# Fitting a minibinder to a DUF2384 protein

Let's begin with a methionine. It sits on a loop of our target, a DUF2384 domain-containing protein from Pseudomonadota, and offers a flexible, greasy side chain. A phenylalanine shares that loop, and nearby helices present a tryptophan, leucines, another methionine and some charged residues.

Here is the target: MKREQQAGVLVSFARSGVMAHDAVMKGVPGRALTSIWESARGTLPADSILKAIGVSARTAHRIKTEPDKPLDARTTDGIYRLESVRALAKEVLGTAVAANEWLNTEAMGLEFRKPIDLVSTSPGAEAVKTLLQRMKYGVYA

And here is our starting minibinder, 64 residues long: MMSREALIAFFKRRLREGRSLLQAAFELRKLLEQARERGGADDPEDREYIRELRRLIRLLRERA

In silico complex, binder last:
């Protein structure tokens, strides 16, 4: 039994920025990346996930060989950014499958960019979350 | 900014791909609302565009 899903723990702190900051600085284990790949299998390309987190394919391969090693803060922050967007998308769209499919589909409200391609930066992730909030409340700009 | 022709082509491709179709329907309804706010009923080109948007919305919903 897994006591804590490491990426899920990061998202659970979303309502407290100080707590989320401290969790990111502590780092999540490398297996958090594998868990994201497994949860997105068939719906969200692996290279899109790596680009969103800011991790090269070579670095991802190395991370997989060290699943218990804490990731650095930069990589953990990328995971937090991606997972917070995915959690909101799942809330708005109803299922993880629908959320991942949406993330990989050009959105008119994002200048016809794929949401997943914007998550690689904080401003991009904020734009994606703002669109999701508008969709949630029926206000589509 | 995409032209009306390019927008129609984009959504026709979305229909062919079958991805996030409910999202596409929301986006098309927004385009339809915008076109109608500009007085689309009086301009033949606006009427044709509105007709195309309504057709695409119907097709997307029928695939649901």
């Amino acid at each position: 039994m897994k006591r804590e899903q490491q990426a899920g723990v990061l998202v659970s702190f979303a309502r407290s920025g100080v707590m989320a900051h401290d969790a990111v600085m502590k780092g999540v284990p490398g297996r958090a990346l594998t868990s994201i790949w497994e949860s997105a299998r068939g719906t969200l390309p692996a290279d899109s996930i790596l680009k969103a987190i800011g991790v090269s394919a070579r670095t991802a391969h190395r991370i997989k060989t060290e699943p218990d090693k804490p990731l650095d803060a930069r990589t953990t922050d990328g995971i937090y950014r991606l997972e917070s967007v995915r959690a909101l998308a799942k809330e708005v769209l109803g299922t993880a499958v629908a959320a991942n499919e949406w993330l990989n589909t050009e959105a008119m409200g994002l200048e016809f960019r794929k949401p997943i391609d914007l998550v690689s930066t904080s401003p991009g992730a904020e734009a994606v979350k703002t669109l999701l909030q508008r969709m949630k409340y029926g206000v589509y700009a | 900014m995409m032209s009306r022709e390019a927008l129609i082509a984009f959504f026709k491709r979305r229909l062919r791909e079958g991805r996030s179709l409910l999202q596409a329907a929301f986006e098309l309804r927004k385009l339809l609302e915008q076109a109608r706010e500009r007085g689309g009923a009086d301009d033949p080109e606006d009427r044709e565009y509105i007709r195309e948007l309504r057709r695409l919305i119907r097709l997307l919903r029928e695939r649901a």

That loop methionine, Met108, meets Glu27, Lys30 and Leu31 on the binder's second helix, while the binder's first helix lies against target Thr105, Glu106 and Phe112. Every structure and outcome here is computed, and none is measured in the lab. Each variant is made from the best design so far, which we'll call the working design.

## 1. Arg19 to Tyr, Lys30 to Arg, Leu31 to Met

We put Arg19 to Tyr, Lys30 to Arg and Leu31 to Met on the binder, and predicted affinity falls far below the working design's. Arg19, in the loop between the helices, normally rests on target Glu101 and hydrogen bonds to Thr105, while the other two touch Met108. The variant cannot be placed reliably, so we can't tell which change is responsible.

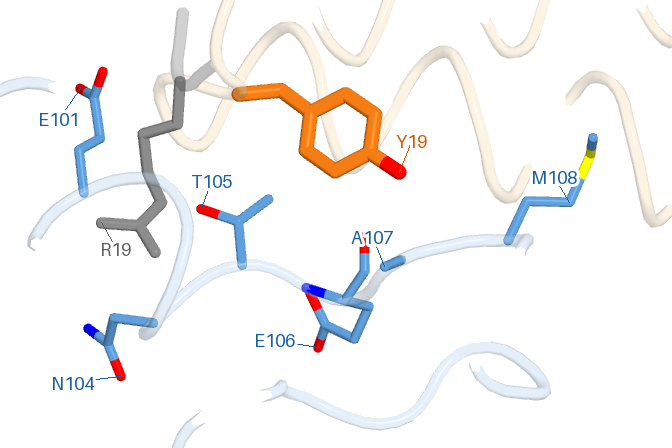
Arg19 to Tyr, laid onto the earlier pose near target Glu101 and Thr105, with the old side chain gray, the new one orange and target residues blue. Only one of the repeated predictions is pictured each time, with dashes for its possible hydrogen bonds; the description keeps to bonds found in a majority of the models.

## 2. Met2 to Ile, Phe10 to Met, Gln23 to Ile

The predicted effect of Met2 to Ile, Phe10 to Met and Gln23 to Ile is much weaker binding. In the working design, Met2 and Phe10 cover target Phe112, and Gln23 lies against target Trp102 and Met135 while hydrogen bonding to Tyr140. No convincing complex emerges. All three replacements are hydrophobic, so greasiness alone seems insufficient.

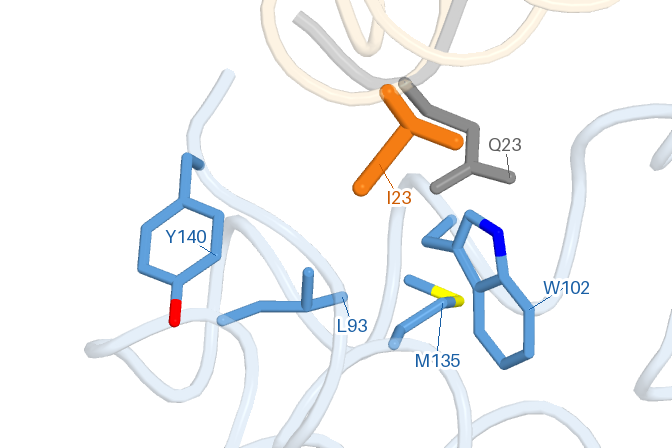
Gln23 to Ile, with target Trp102, Met135 and Tyr140.

## 3. Met2 to Asp, Leu7 to Tyr, Glu27 to Asp

Taken together, Met2 to Asp, Leu7 to Tyr and Glu27 to Asp are predicted to strongly disfavor binding. Tyr7 reaches both Met108 and Phe112 on the target, but Asp2 lets go of Phe112. Asp27 still touches Met108 yet loses the hydrogen bond to its backbone, plausibly because aspartate is one carbon shorter than glutamate.

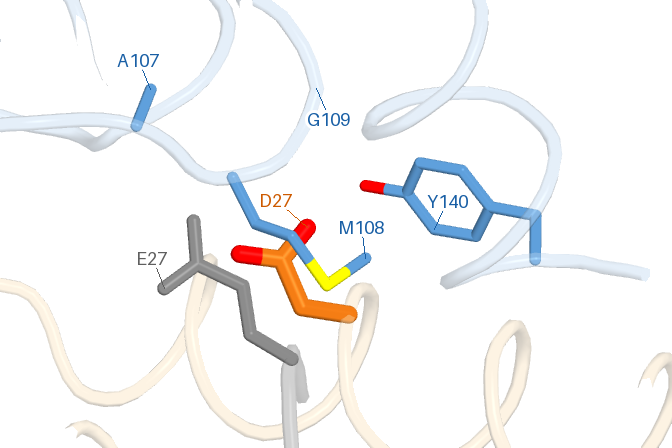
Glu27 to Asp, beside target Ala107, Met108 and Gly109.

## 4. Arg14 to Gln

Carrying Arg14 to Gln, the binder is expected to be weaker than the working design. From the first helix, arginine lies along target Thr105 and hydrogen bonds to the Glu106 backbone. The shorter glutamine only grazes them, and binder Arg19 and Ser20 lose their hydrogen bonds too. Some new packing appears elsewhere, apparently too little to compensate.

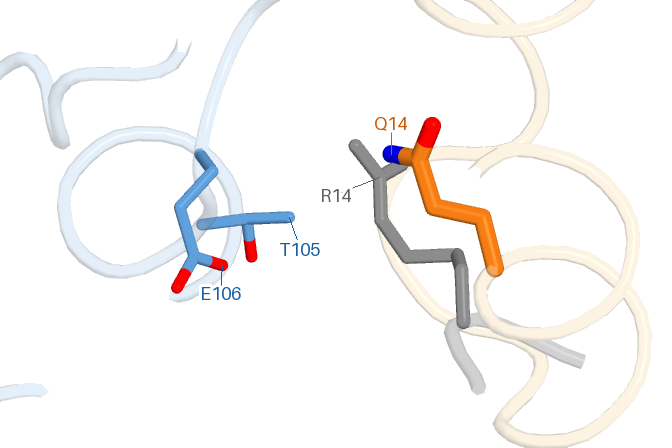
Arg14 to Gln, with target Thr105 and Glu106.

## 5. Arg14 to Thr, Arg19 to Tyr

With Arg14 to Thr and Arg19 to Tyr on the binder, computed affinity drops steeply. Both arginines donate hydrogen bonds to the target loop, at Glu106 and Thr105 respectively. Losing those bonds is a reasonable explanation, though we have no trustworthy structure of the variant to check.

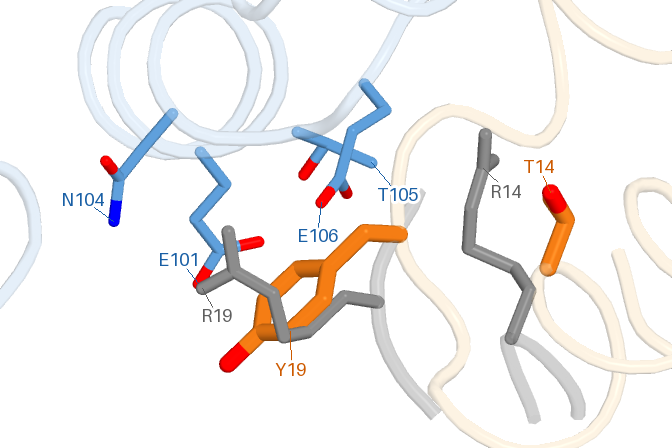
Arg14 to Thr and Arg19 to Tyr, near target Glu101, Thr105 and Glu106.

## 6. Arg19 to Pro, Gln23 to Met, Lys30 to Glu

The modelled effect of Arg19 to Pro, Gln23 to Met and Lys30 to Glu is that binding stays about the same. The binder shifts. Met23 trades the hydrogen bond to target Tyr140 for contact with Leu131, and Glu30 leaves target Met108 for a salt bridge with Arg134. Meanwhile Pro19 scarcely reaches the target, and binder Ser20 loses its backbone hydrogen bond to Glu101. Gains and losses may cancel, and we keep the starting design.

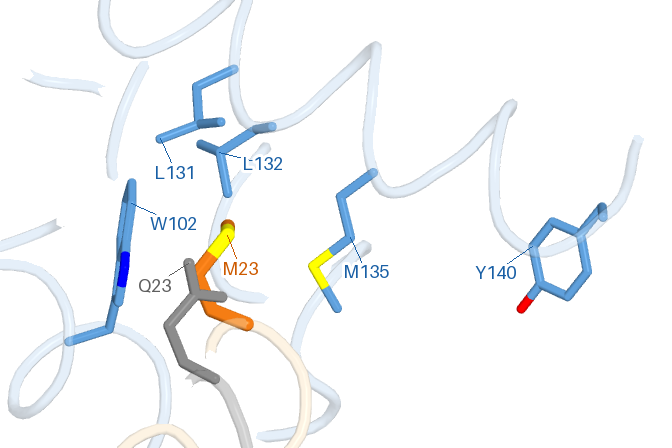
Gln23 to Met, among target Trp102, Leu131 and Met135.

## 7. Phe10 to Leu, Glu27 to Asp

As a pair, Phe10 to Leu and Glu27 to Asp heavily disfavor predicted binding. Phe10 ordinarily rests on target Glu106 and Phe112, and Glu27 bonds to the Met108 backbone. The variant finds no dependable placement. Both changes look conservative, but both shorten a side chain, which suggests that reach matters along this loop.

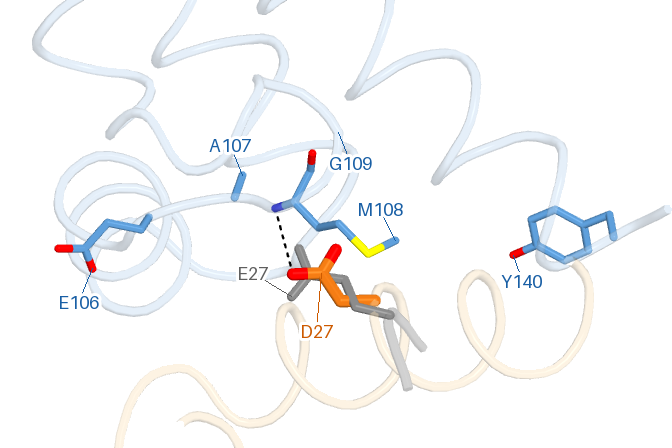
Glu27 to Asp, with target Glu106 through Gly109.

## 8. Leu7 to Met, Phe10 to Tyr

Carrying Leu7 to Met and Phe10 to Tyr, the variant is predicted to be a weaker binder. Both positions keep contact with target Phe112, and the tyrosine adds a hydrogen bond to the Glu106 backbone. However, binder Ser20 loses its backbone bond to Glu101. A new hydrogen bond need not improve the interface as a whole.

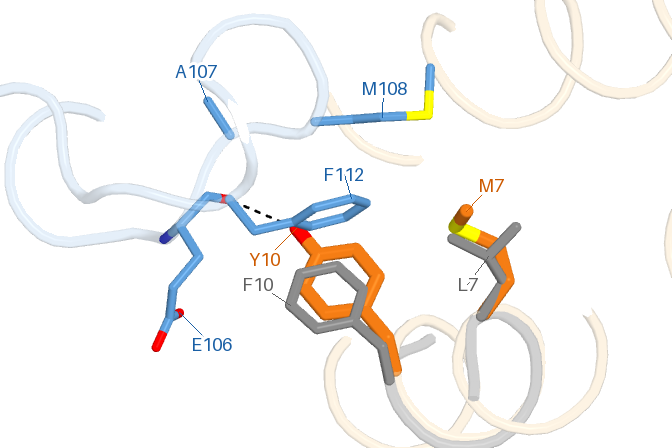
Leu7 to Met and Phe10 to Tyr, near target Glu106, Met108 and Phe112.

## 9. Lys30 to Trp

We make Lys30 to Trp alone, and predicted affinity falls sharply. Lysine lays its slender, flexible chain against target Met108. Tryptophan might seem a good partner for methionine, but no credible complex results. Perhaps its rigid rings are too bulky here.

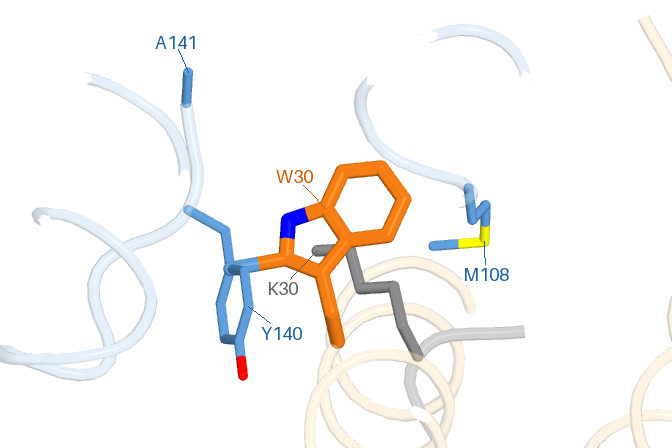
Lys30 to Trp, with target Met108, Tyr140 and Ala141.

## 10. Ser20 to Asp, Glu27 to Gln

The expected effect of Ser20 to Asp and Glu27 to Gln is far weaker binding. Ser20 bonds through its backbone to target Glu101, so an aspartate there could bring like charges together. Glutamine keeps Glu27's length but lacks its charge, and may hold the target's Met108 backbone less well. With the variant's placement uncertain, both ideas remain inferences.

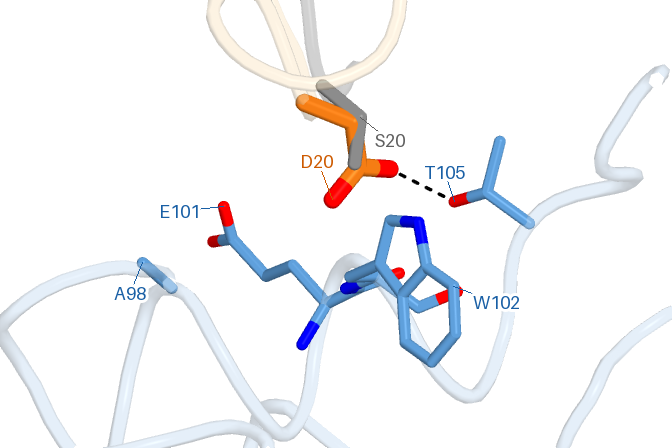
Ser20 to Asp, beside target Glu101, Trp102 and Thr105.

## 11. Gln23 to Met, Lys30 to Gln

Taken together, Gln23 to Met and Lys30 to Gln are predicted to favor binding. Met23 gives up the hydrogen bond to target Tyr140 and nestles against Leu131 as well as Trp102 and Met135, a hydrophobic patch that should suit a flexible, nonpolar chain. Gln30 only brushes Met108. Elsewhere, binder Phe11 meets Met108, Leu22 meets target Leu93, and Ser20 hydrogen bonds to Thr105. Neither change is isolated, so we credit the pair, and both enter the working design.

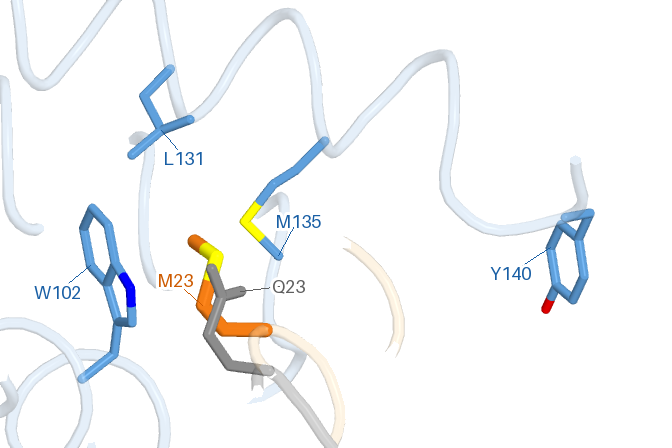
Gln23 to Met, with target Trp102, Leu131, Met135 and Tyr140.

## 12. Leu7 to Val, Met23 to Arg, Phe26 to Pro

Carrying Leu7 to Val, Met23 to Arg and Phe26 to Pro, the binder is modelled as far weaker than the working design. There is no reliable structure, and each change is suspect. Valine has less reach toward target Phe112, and arginine brings charge into the hydrophobic patch. Proline removes a ring that rests on target Arg134, Met135 and Gly138, and may also kink the second helix.

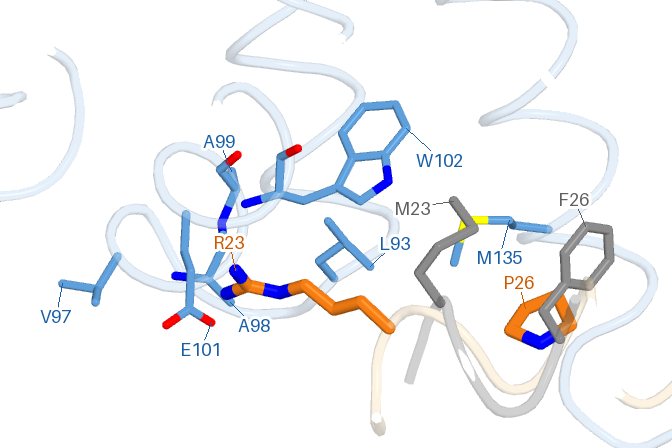
Met23 to Arg and Phe26 to Pro, laid onto the earlier pose near target Leu93, Trp102 and Met135.

## 13. Leu22 to Lys

We put Leu22 to Lys on the binder, and predicted affinity rises. Leucine, early in the second helix, sits against target Leu93, whereas lysine only skims Leu93 and Met135. These contacts don't explain the gain. Lys22 joins the working design.

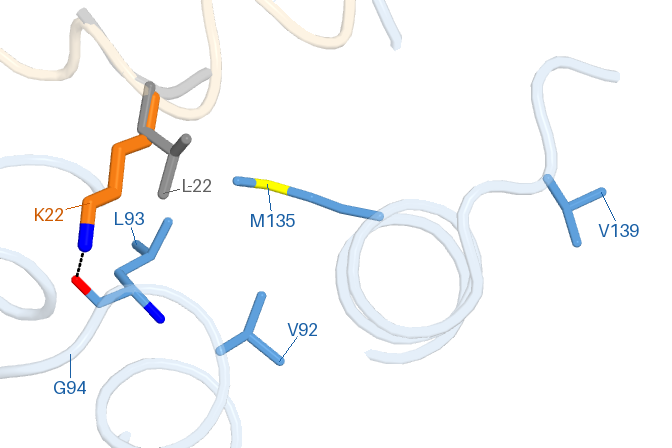
Leu22 to Lys, near target Leu93, Met135 and Val139.

## 14. Ser20 to Asn, Glu27 to Gln

The computed effect of Ser20 to Asn and Glu27 to Gln is much weaker binding. By now, Ser20 fits against target Trp102 and bonds to Glu101 and Thr105, while Glu27 bonds to the backbone of both Met108 and Gly109. The variant has no clear placement. Asparagine is neutral, so repulsion at position 20 cannot explain this result; crowding there, or the loss of Glu27, could.

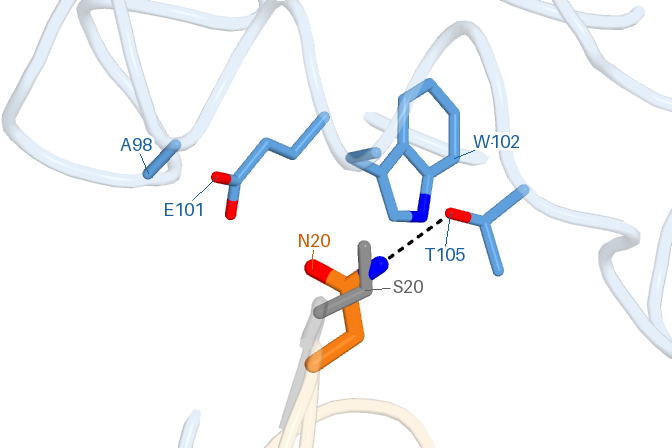
Ser20 to Asn, with target Glu101, Trp102 and Thr105.

## 15. Phe26 to Tyr, Glu27 to Gln, Glu33 to Leu

As a group, Phe26 to Tyr, Glu27 to Gln and Glu33 to Leu strongly disfavor modelled binding. Phe26 normally covers target Arg134, Met135 and Gly138 through Tyr140, while Glu33 hardly reaches Tyr140. We get no dependable complex to inspect. Every variant that replaces Glu27 has fared very poorly, although always with other changes alongside.

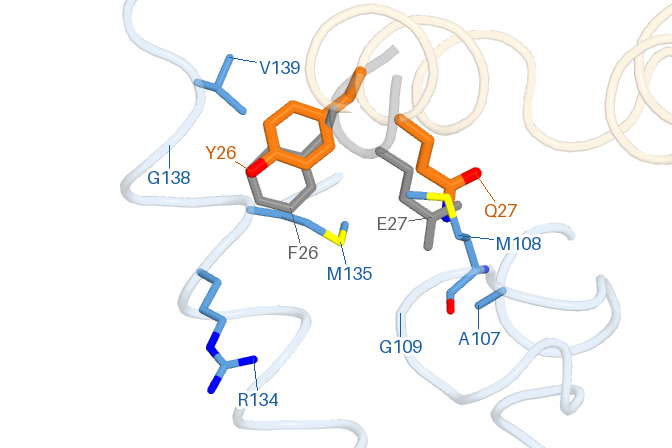
Phe26 to Tyr and Glu27 to Gln, near target Met108, Gly109, Arg134 and Met135.

## 16. Phe26 to Met

Carrying only Phe26 to Met, the binder is expected to be far weaker. The broad ring contact around target Arg134 and Met135 gives way to no well-defined arrangement. Methionine is hydrophobic too, so this surface probably needs phenylalanine's flat shape and size.

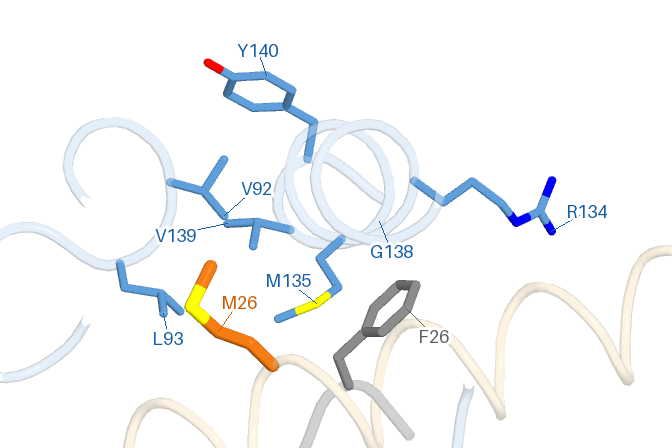
Phe26 to Met, with target Arg134, Met135 and Gly138 through Tyr140.

## 17. Met1 to Ser, Arg19 to Lys, Ser20 to Ala

With Met1 to Ser, Arg19 to Lys and Ser20 to Ala on the binder, predicted affinity increases. Position 1 makes no lasting contact before or after. Lys19 stays against target Glu101, and Ala20 keeps the backbone bond to Glu101 and the fit against Trp102 and Thr105. Both lose hydrogen bonds to Thr105, but binder Arg14 gains a salt bridge with Glu106, and Gln30 a hydrogen bond to target Arg134. Smaller loop residues may let the helices settle better. We carry all three changes forward.

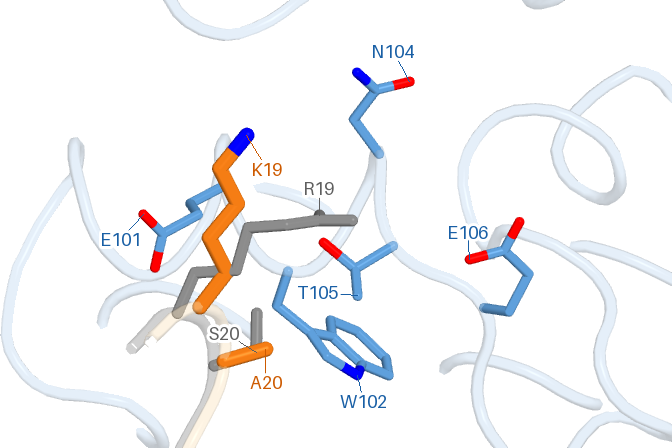
Arg19 to Lys and Ser20 to Ala, near target Glu101, Trp102 and Thr105.

## What this target wants

That variant is our best overall, with a confidently modelled interface and far better predicted binding than the start. It carries Ser1, Lys19, Ala20, Lys22, Met23 and Gln30.

Here is its sequence: SMSREALIAFFKRRLREGKALKMAAFELRQLLEQARERGGADDPEDREYIRELRRLIRLLRERA

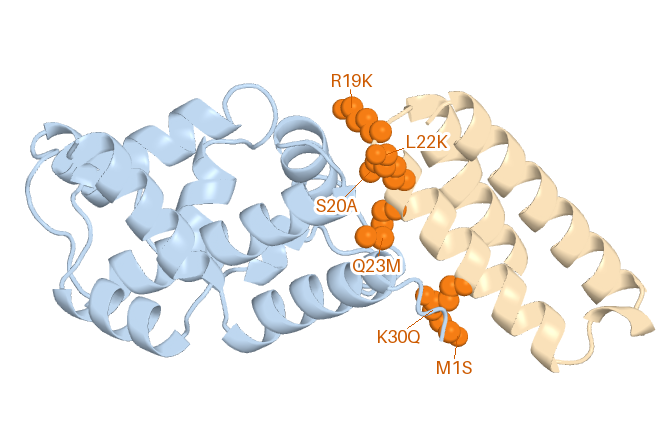
The whole final complex, with the target pale blue, the binder pale orange and side chains that differ from the start as orange spheres.

Along the target's loop, the predictions favor hydrophobic cover for Met108 and Phe112, supplied by binder Met2, Leu7, Phe10, Phe11 and Leu31. They also favor long, charged side chains that reach the loop's backbone: Arg14 for Glu106, and probably Glu27 for Met108 and Gly109.

Against the target's helices, they favor a flexible hydrophobe at binder position 23, meeting Trp102, Leu131 and Met135, and a phenylalanine at 26, over Arg134 and Met135. The binder's loop does best with a positive residue at 19 and a small one at 20, beside target Glu101. Polar residues suit the margins, where Lys22 now bonds to the target's Leu93 backbone and Gln30 to Arg134.

The clearest things to avoid, each tested alone, are glutamine at 14, methionine at 26 and tryptophan at 30. More tentatively, the predictions discourage shortening or neutralizing Glu27, replacing Phe10, enlarging position 20, and putting charge at 23 or proline in the second helix.